The target is a GyrI-like domain-containing protein from Roseateles chitosanitabidus: MDPKIVDLPEIPVIGMAIDTVPVSPDIPAMWPRFVARMDEIGPVAEPGVSYGVMEGCGPEAASDARLRYMAAVPVTPESALPEGLSRWAIPAGTYAVLRWPFGEIAQGFDFLYRQWLPASSWTLRAGPHFERYGDDFDPRDPNAILEIGLPVNAKASGT

The starting design is a 64-residue minibinder: SVKRELRAIAIIMVHIQKLEGFLRWLEENGGDEEVKEKIRETIEILKEILEELIEEVREKERRQ

The predicted pose of the binder on its target:
């Protein structure tokens, strides 16, 4: 159940972007609009895969008042940008990737951010976090796996 | 097929779960009442959207 530490290549994405706040309904409400446009995007790099990509804006210590979010699919370099959609990327680097059953996903987020990360040898790195929905993901199956990725750096080690 | 609708349903369900978890944490830790009320309102909006999408899936599956 602990996340795996992996080095990922850059993952270019195309999708529908929004700047909002974390408690807003706007992020999940955009997804019906995004999925209606998915056929405009191609060639895709991972057929049937979707990402939620998110990053807080600015260096504000007091709050996450703004969040950049993208409902996205992974693309190849040959992909053209459809009108009104945006490009982004999950940058290459080291990530902690948690695989967790969908039916208990709130516990997965709590475990990763509030329990595992603080107790680990890792710290958050600047950059987007991601949620990966695989091709076979079915929300009617509580055992379906969601992958949650955090950008991380190793803590400085003692000699 | 209903694959697209299922993806949107999945995302909405994930977001509802995240908000419910955060609300419980705020309730247990003396969180700001205005923030808690905003979260409850957001959950209600998302549940309505979710119900509409679930019905859309049921209708499409009945028509095959």
């Amino acid at each position: 159940m602990d996340p795996k530490i992996v080095d990922l290549p850059e993952i270019p994405v195309i999708g529908m972007a929004i700047d909002t706040v974390p408690v807003s309904p706007d992020i999940p409400a955009m997804w019906p609009r995004f999925v209606a446009r998915m056929d405009e995007i191609g060639p895709v790099a991972e057929p049937g895969v979707s990402y939620g990509v998110m990053e807080g804006c600015g260096p504000e210590a007091a709050s996450d008042a703004r969040l950049r979010y993208m409902a996205a699919v992974p693309v190849t370099p040959e992909s053209a940008l459809p009108e009104g959609l945006s490009r982004w990327a999950i940058p290459a680097g080291t990530y902690a990737v948690l695989r967790w059953p969908f039916g208990e996903i709130a516990q997965g987020f709590d475990f990763l951010y509030r329990q595992w990360l603080p107790a680990s040898s890792w710290t958050l790195r600047a950059g987007p976090h991601f949620e990966r929905y695989g091709d076979d993901f079915d929300p009617r199956d509580p055992n379906a796996i969601l992958e949650i990725g955090l950008p991380v750096n190793a803590k400085a080690s003692g000699t | 097929s209903v694959k697209r609708e299922l993806r949107a349903i999945a995302i909405i369900m994930v977001h509802i779960q995240k908000l419910e978890g955060f609300l419980r944490w705020l309730e247990e830790n003396g969180g700001d009442e205005e923030v808690k009320e905003k979260i409850r309102e957001t959950i209600e909006i998302l549940k309505e959207i979710l119900e509409e999408l679930i019905e859309e899936v049921r209708e499409k599956e009945r028509r095959q």

The binder meets the target with two helices. Helix 1 runs across a largely nonpolar surface formed by target W31, P32, F102, F109, Y133 and P139, and makes salt bridges to target D39, E131 and D135. Helix 2 follows the proline-rich stretch from target V23 to P32 and also reaches target R140. All structures here are computational models, so every effect on binding is a prediction rather than a measurement.

## Mutant 1: L6A and Q17R

Together, L6A and Q17R are predicted to weaken binding. Binder L6 rests against target P139 and R140, whereas alanine reaches only P139. Binder Q17 hydrogen-bonds to the backbone of target F102 and I105, and arginine gives up both bonds to lie against F102. Either loss could matter, and the starting design remains the current lead.

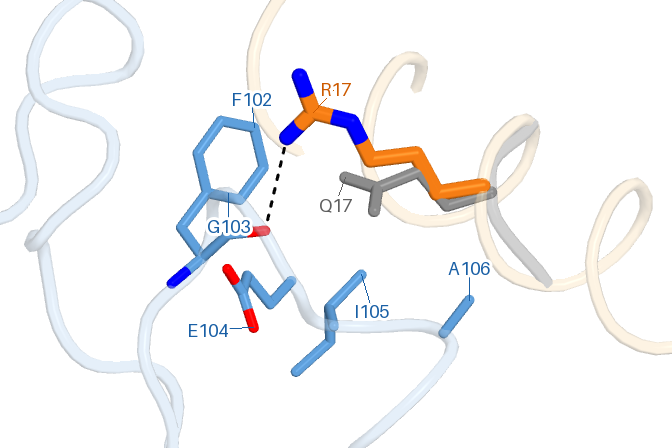
Q17R beside target F102 to A106, with the old side chain gray, the new one orange and target residues blue. Throughout, dashed lines are the polar contacts of just the one model drawn; only those that persist from model to model count as bonds in the text.

## Mutant 2: A8F and W25D

The A8F and W25D pair is predicted to weaken binding greatly. Binder F8 retains target W31 and P32 and adds V35, but neighboring binder R7 and I12 lose contacts, suggesting that the ring crowds the helix. Binder D25 only grazes target R114, which the tryptophan lay against, despite its complementary charge.

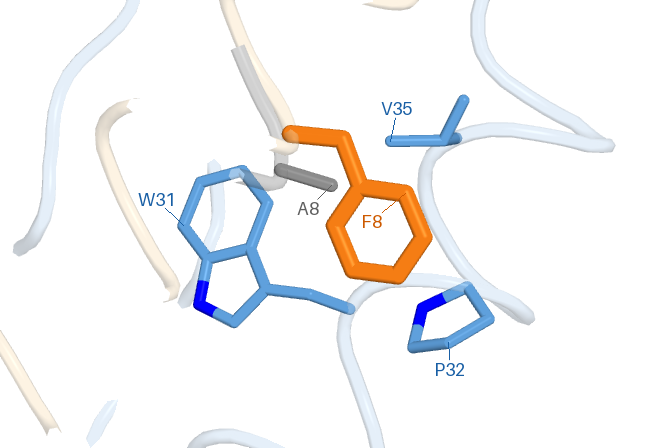
A8F with target W31, P32 and V35.

## Mutant 3: I39V and E61K

With I39V and E61K, predicted binding is essentially unchanged, and neither mutation is kept. Valine preserves the isoleucine's contact with target V23. E61K replaces a salt bridge to target R140 with two nearby positive charges, so that bridge may contribute little.

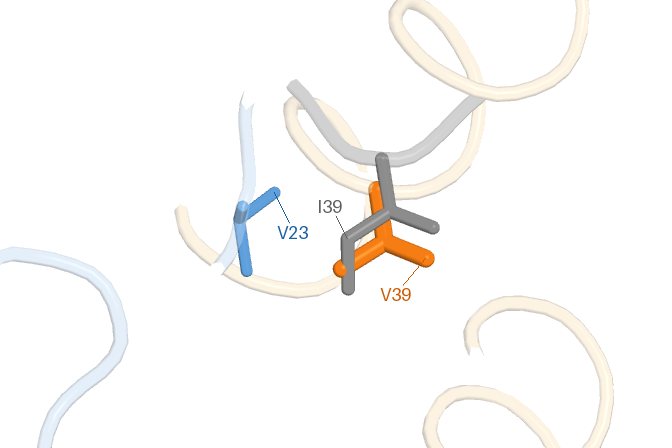
I39V next to target V23.

## Mutant 4: V35L

V35L alone is predicted to strengthen binding, and this mutant becomes the current lead. Binder V35, on helix 2, has no stable target contact, while the longer leucine just brushes target V23 and S63. Binder H15 also exchanges its contact with target I27 for a hydrogen bond to the S24 backbone. These small changes do not clearly explain the gain.

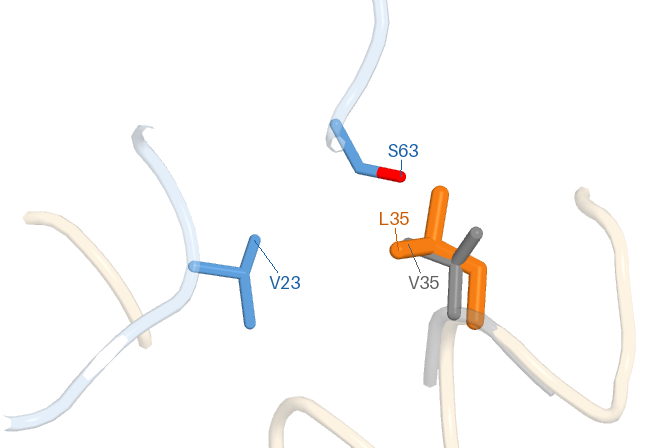
Binder V35L with target V23 and S63.

## Mutant 5: K3R and L46F

Adding K3R and L46F is predicted to weaken binding sharply. Binder R3 keeps the lysine's backbone hydrogen bond to target D135 but not its salt bridge. Binder F46 adds target S24 to the leucine's contacts with P25 and P28, while binder H15 loses its bond to S24. The ring may be too bulky beside these prolines, though its effect cannot be separated from that of K3R.

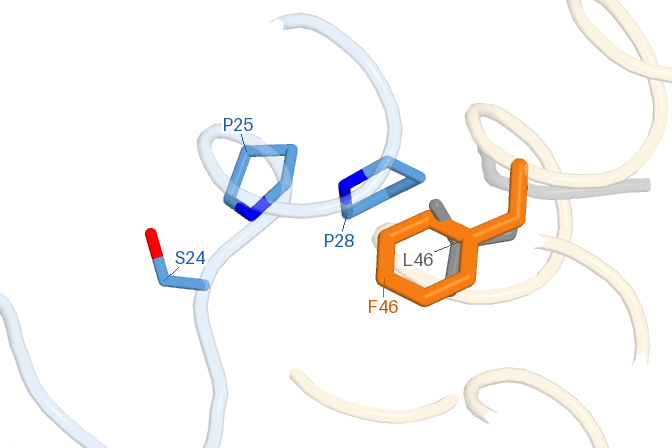
L46F against target S24, P25 and P28.

## Mutant 6: R4V and L35Y

R4V with L35Y is also predicted to weaken binding substantially. Binder V4 still touches target V35 but cannot replace the arginine's salt bridge to target D39, which loses a polar partner. Binder Y35 sits more firmly against target V23 than leucine does, yet binder H15 and T42 both lose interactions with target S24.

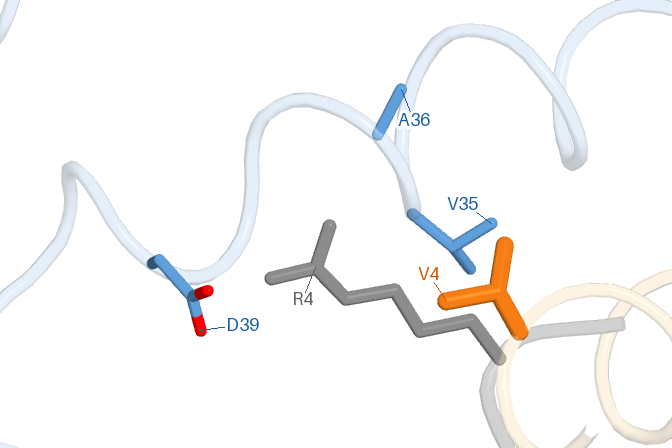
R4V near target V35, A36 and D39.

## Mutant 7: I12N and K18E

The mutant carrying I12N and K18E has weaker predicted binding. Binder E18 stays against target F109, but the lysine's salt bridge to target E131 becomes a pairing of like charges, which is probably repulsive. Binder N12 still meets target P28, although an amide is a less natural partner than isoleucine for a nonpolar ring.

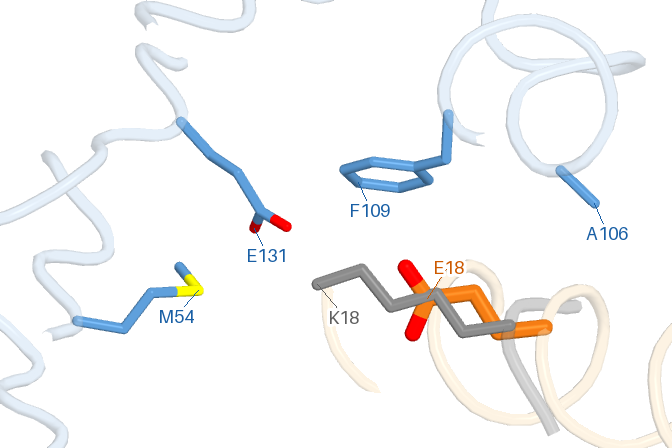
K18E among target M54, A106, F109 and E131.

## Mutant 8: F22V

On its own, F22V is predicted to weaken binding. The phenylalanine reaches target V23, whereas valine makes no lasting target contact. This position on helix 1 appears to need a large side chain to span the gap.

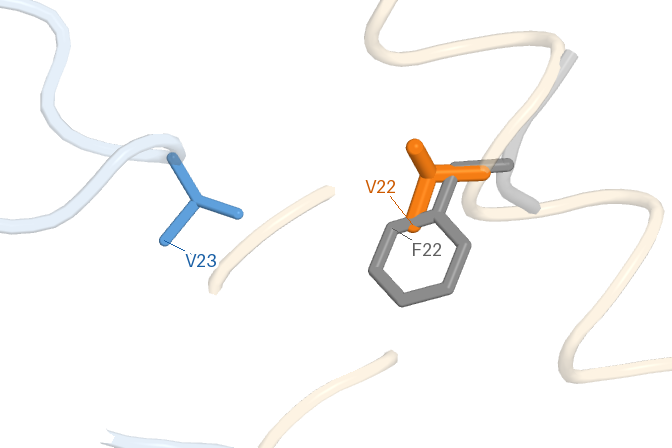
F22V and target V23.

## Mutant 9: R4Q and Q17R

Combining R4Q with Q17R is predicted to strengthen binding, and both join V35L in the current lead. Binder Q4 stays against target V35 and replaces the salt bridge to D39 with a hydrogen bond, preserving a polar link that valine could not supply.

In the previous lead, binder Q17 touches target I105 and bonds to the A106 backbone. Arginine instead lies along target F102 and I105 and bonds to the F102 backbone. Mutant 1 also carries Q17R, without that bond and with the opposite outcome, so context seems to matter and neither mutation can be credited alone.

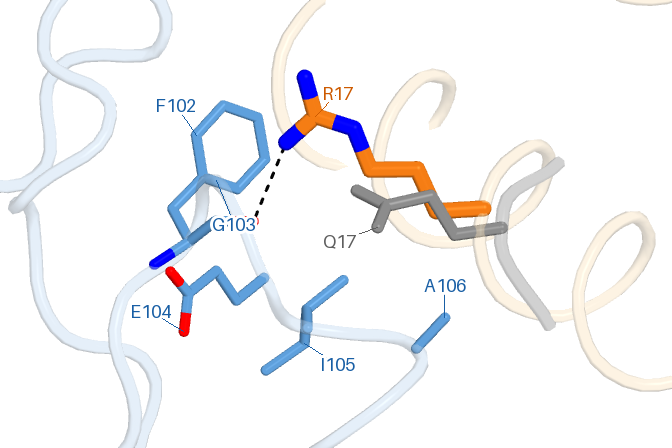
Q17R alongside target F102, G103, E104, I105 and A106.

## Mutant 10: K18R and E61L

K18R and E61L are jointly predicted to weaken binding. Although arginine keeps the positive charge, binder R18 contacts target A106 in place of F109 and loses the salt bridge to E131. Binder L61 loses the bridge to target R140. Since mutant 3 tolerates that second loss, K18R is the likelier cause.

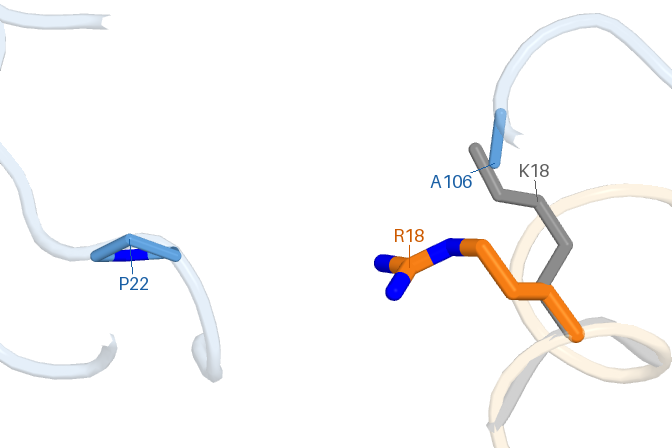
K18R with target P22 and A106, the old binder superimposed on the new pose.

## Mutant 11: T42H

The single mutation T42H is predicted to weaken binding severely. Threonine fits against target S24 and P25, while histidine retains P25 and hydrogen-bonds to the V23 backbone. Nearby, binder K38 loses its hold on target V23, and binder I45 leaves target P25. The larger ring probably disturbs the seating of helix 2 by more than its new bond can repay.

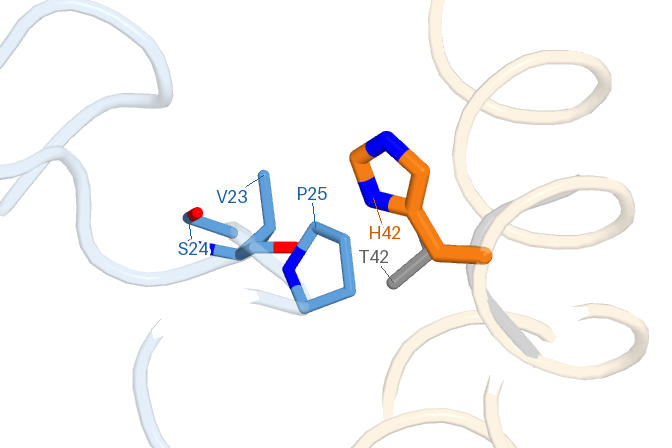
T42H beside target V23, S24 and P25.

## Mutant 12: I12H and K38N

Predicted binding is much weaker with I12H and K38N. Histidine touches target P28 and P32, as isoleucine does, but presents a more polar surface to them. The shorter binder N38 loses the lysine's backbone bond to target V23 and scarcely reaches that residue. Both polar replacements of binder I12 accompany a decline, although neither is tested alone.

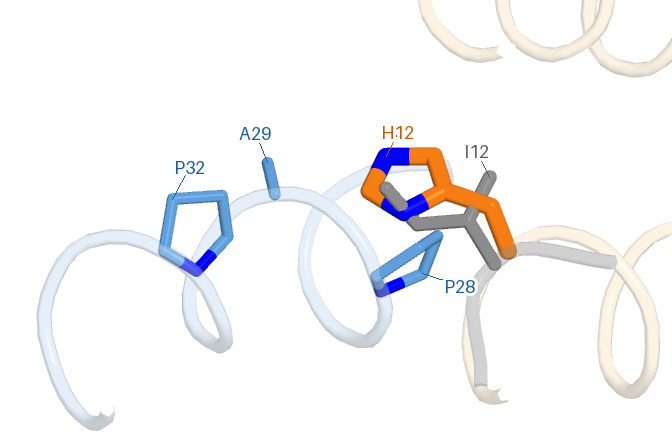
I12H with target P28, A29 and P32.

## Mutant 13: Q4N and H15Q

Introducing Q4N and H15Q is predicted to weaken binding greatly. One methylene shorter than glutamine, binder N4 bonds to the backbone of target V35 instead of to D39. Binder Q15 keeps target P28 but loses the histidine's contact with I27. Reach and shape may matter here as much as polarity.

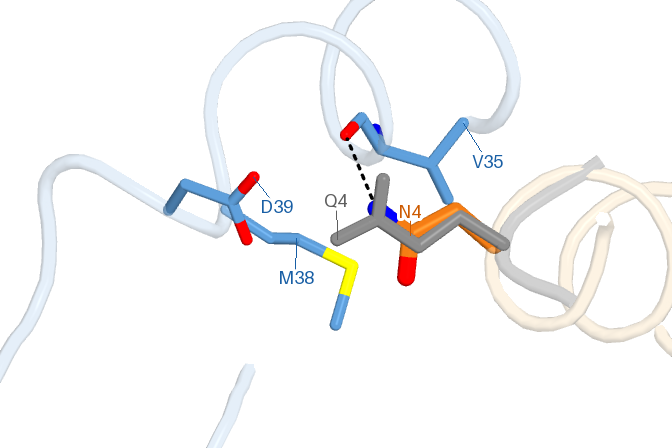
Q4N near target V35, M38 and D39.

## Mutant 14: A8Y and R17A

For A8Y with R17A, the prediction is a large weakening of binding. Binder A8 nestles against target W31, P32 and V35. Tyrosine meets target P28 and P32 instead, and binder I12 loses both prolines, as though displaced by the ring. Binder A17 touches only target A106, giving up the arginine's interactions with F102 and I105.

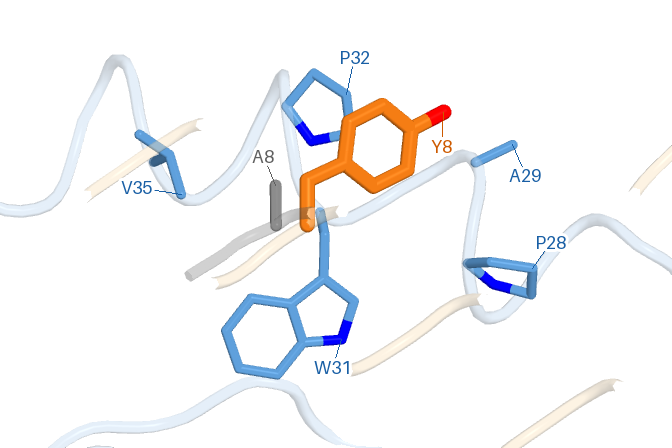
A8Y among target P28, A29, W31, P32 and V35.

## Mutant 15: L19Y and L46V

L19Y and L46V together are predicted to strengthen binding, and both enter the current lead. Binder L19 has no persistent target contact, whereas tyrosine reaches target V23 and P28 and hydrogen-bonds to the S24 backbone. The smaller binder V46 retains the leucine's contacts with target P25 and P28. The tyrosine's interactions offer a plausible explanation, but valine may also contribute by leaving room for it.

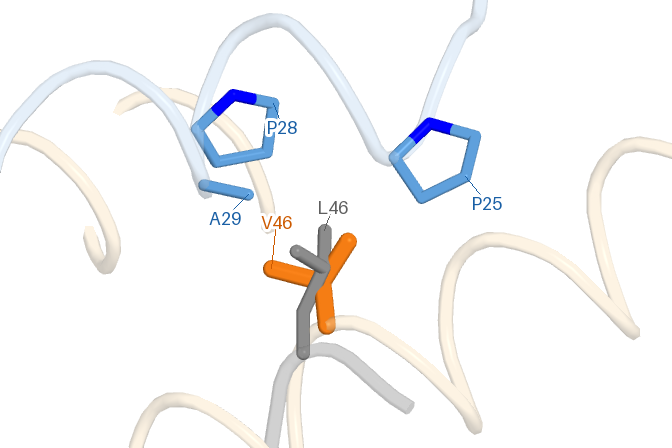
L46V with target P25, P28 and A29.

## Mutant 16: A8I and W25E

The combination of A8I and W25E is predicted to weaken binding and is not kept. Binder I8 retains target P32 and V35 but loses W31, and binder Q4 loses its bond to target D39. Binder E25 stays against target R114 and gains a salt bridge to it, apparently too little to offset the extra bulk at position 8 or the removal of the tryptophan.

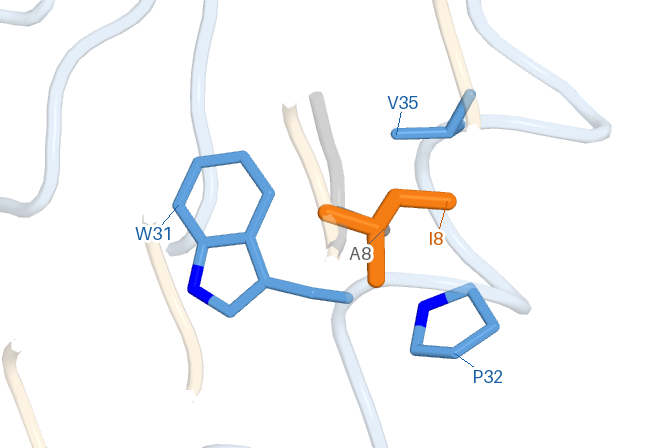
A8I against target W31, P32 and V35.

## The final design

The best design overall is mutant 15, which carries R4Q, Q17R, L19Y, V35L and L46V. Together these are predicted to strengthen binding greatly over the start, and the interface is modeled with confidence.

Its sequence is: SVKQELRAIAIIMVHIRKYEGFLRWLEENGGDEELKEKIRETIEIVKEILEELIEEVREKERRQ

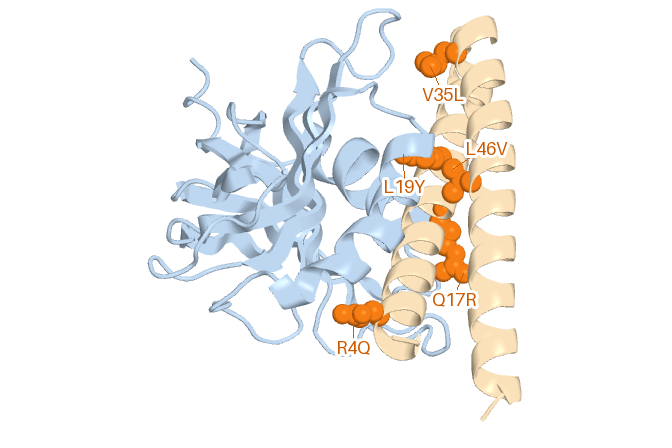
The final complex, with the target pale blue, the binder pale orange and side chains that differ from the start as orange spheres.

## What the target wants from a binder

The predictions favor a closely fitted, mostly nonpolar face on helix 1. Binder A8, I11 and I12 cover the patch around target P28, W31 and P32, while binder A10, M13 and V14 cover the region of target F102, F109, F137 and P139. Alanine is preferred at position 8 and isoleucine at 12, although the evidence for both comes from double mutants.

Around this face, the models favor polar side chains of the right reach: binder Q4 for target D39, binder R17 for the target F102 backbone, and binder K18 for target E131. Binder H15 is retained against target I27 and P28. Binder R7, never mutated, hydrogen-bonds to target S50 and nearby backbone.

Along target V23 to P28, the favored arrangement has aromatic residues at binder positions 19 and 22, compact ones at 42 and 46, and leucine at 35. The predictions argue against bulk at binder positions 8, 42 and 46, polar residues at 12, glutamate or arginine at 18, and short side chains at 4, 17 and 22. They also caution against adding a hydrogen bond or salt bridge at the expense of neighboring contacts.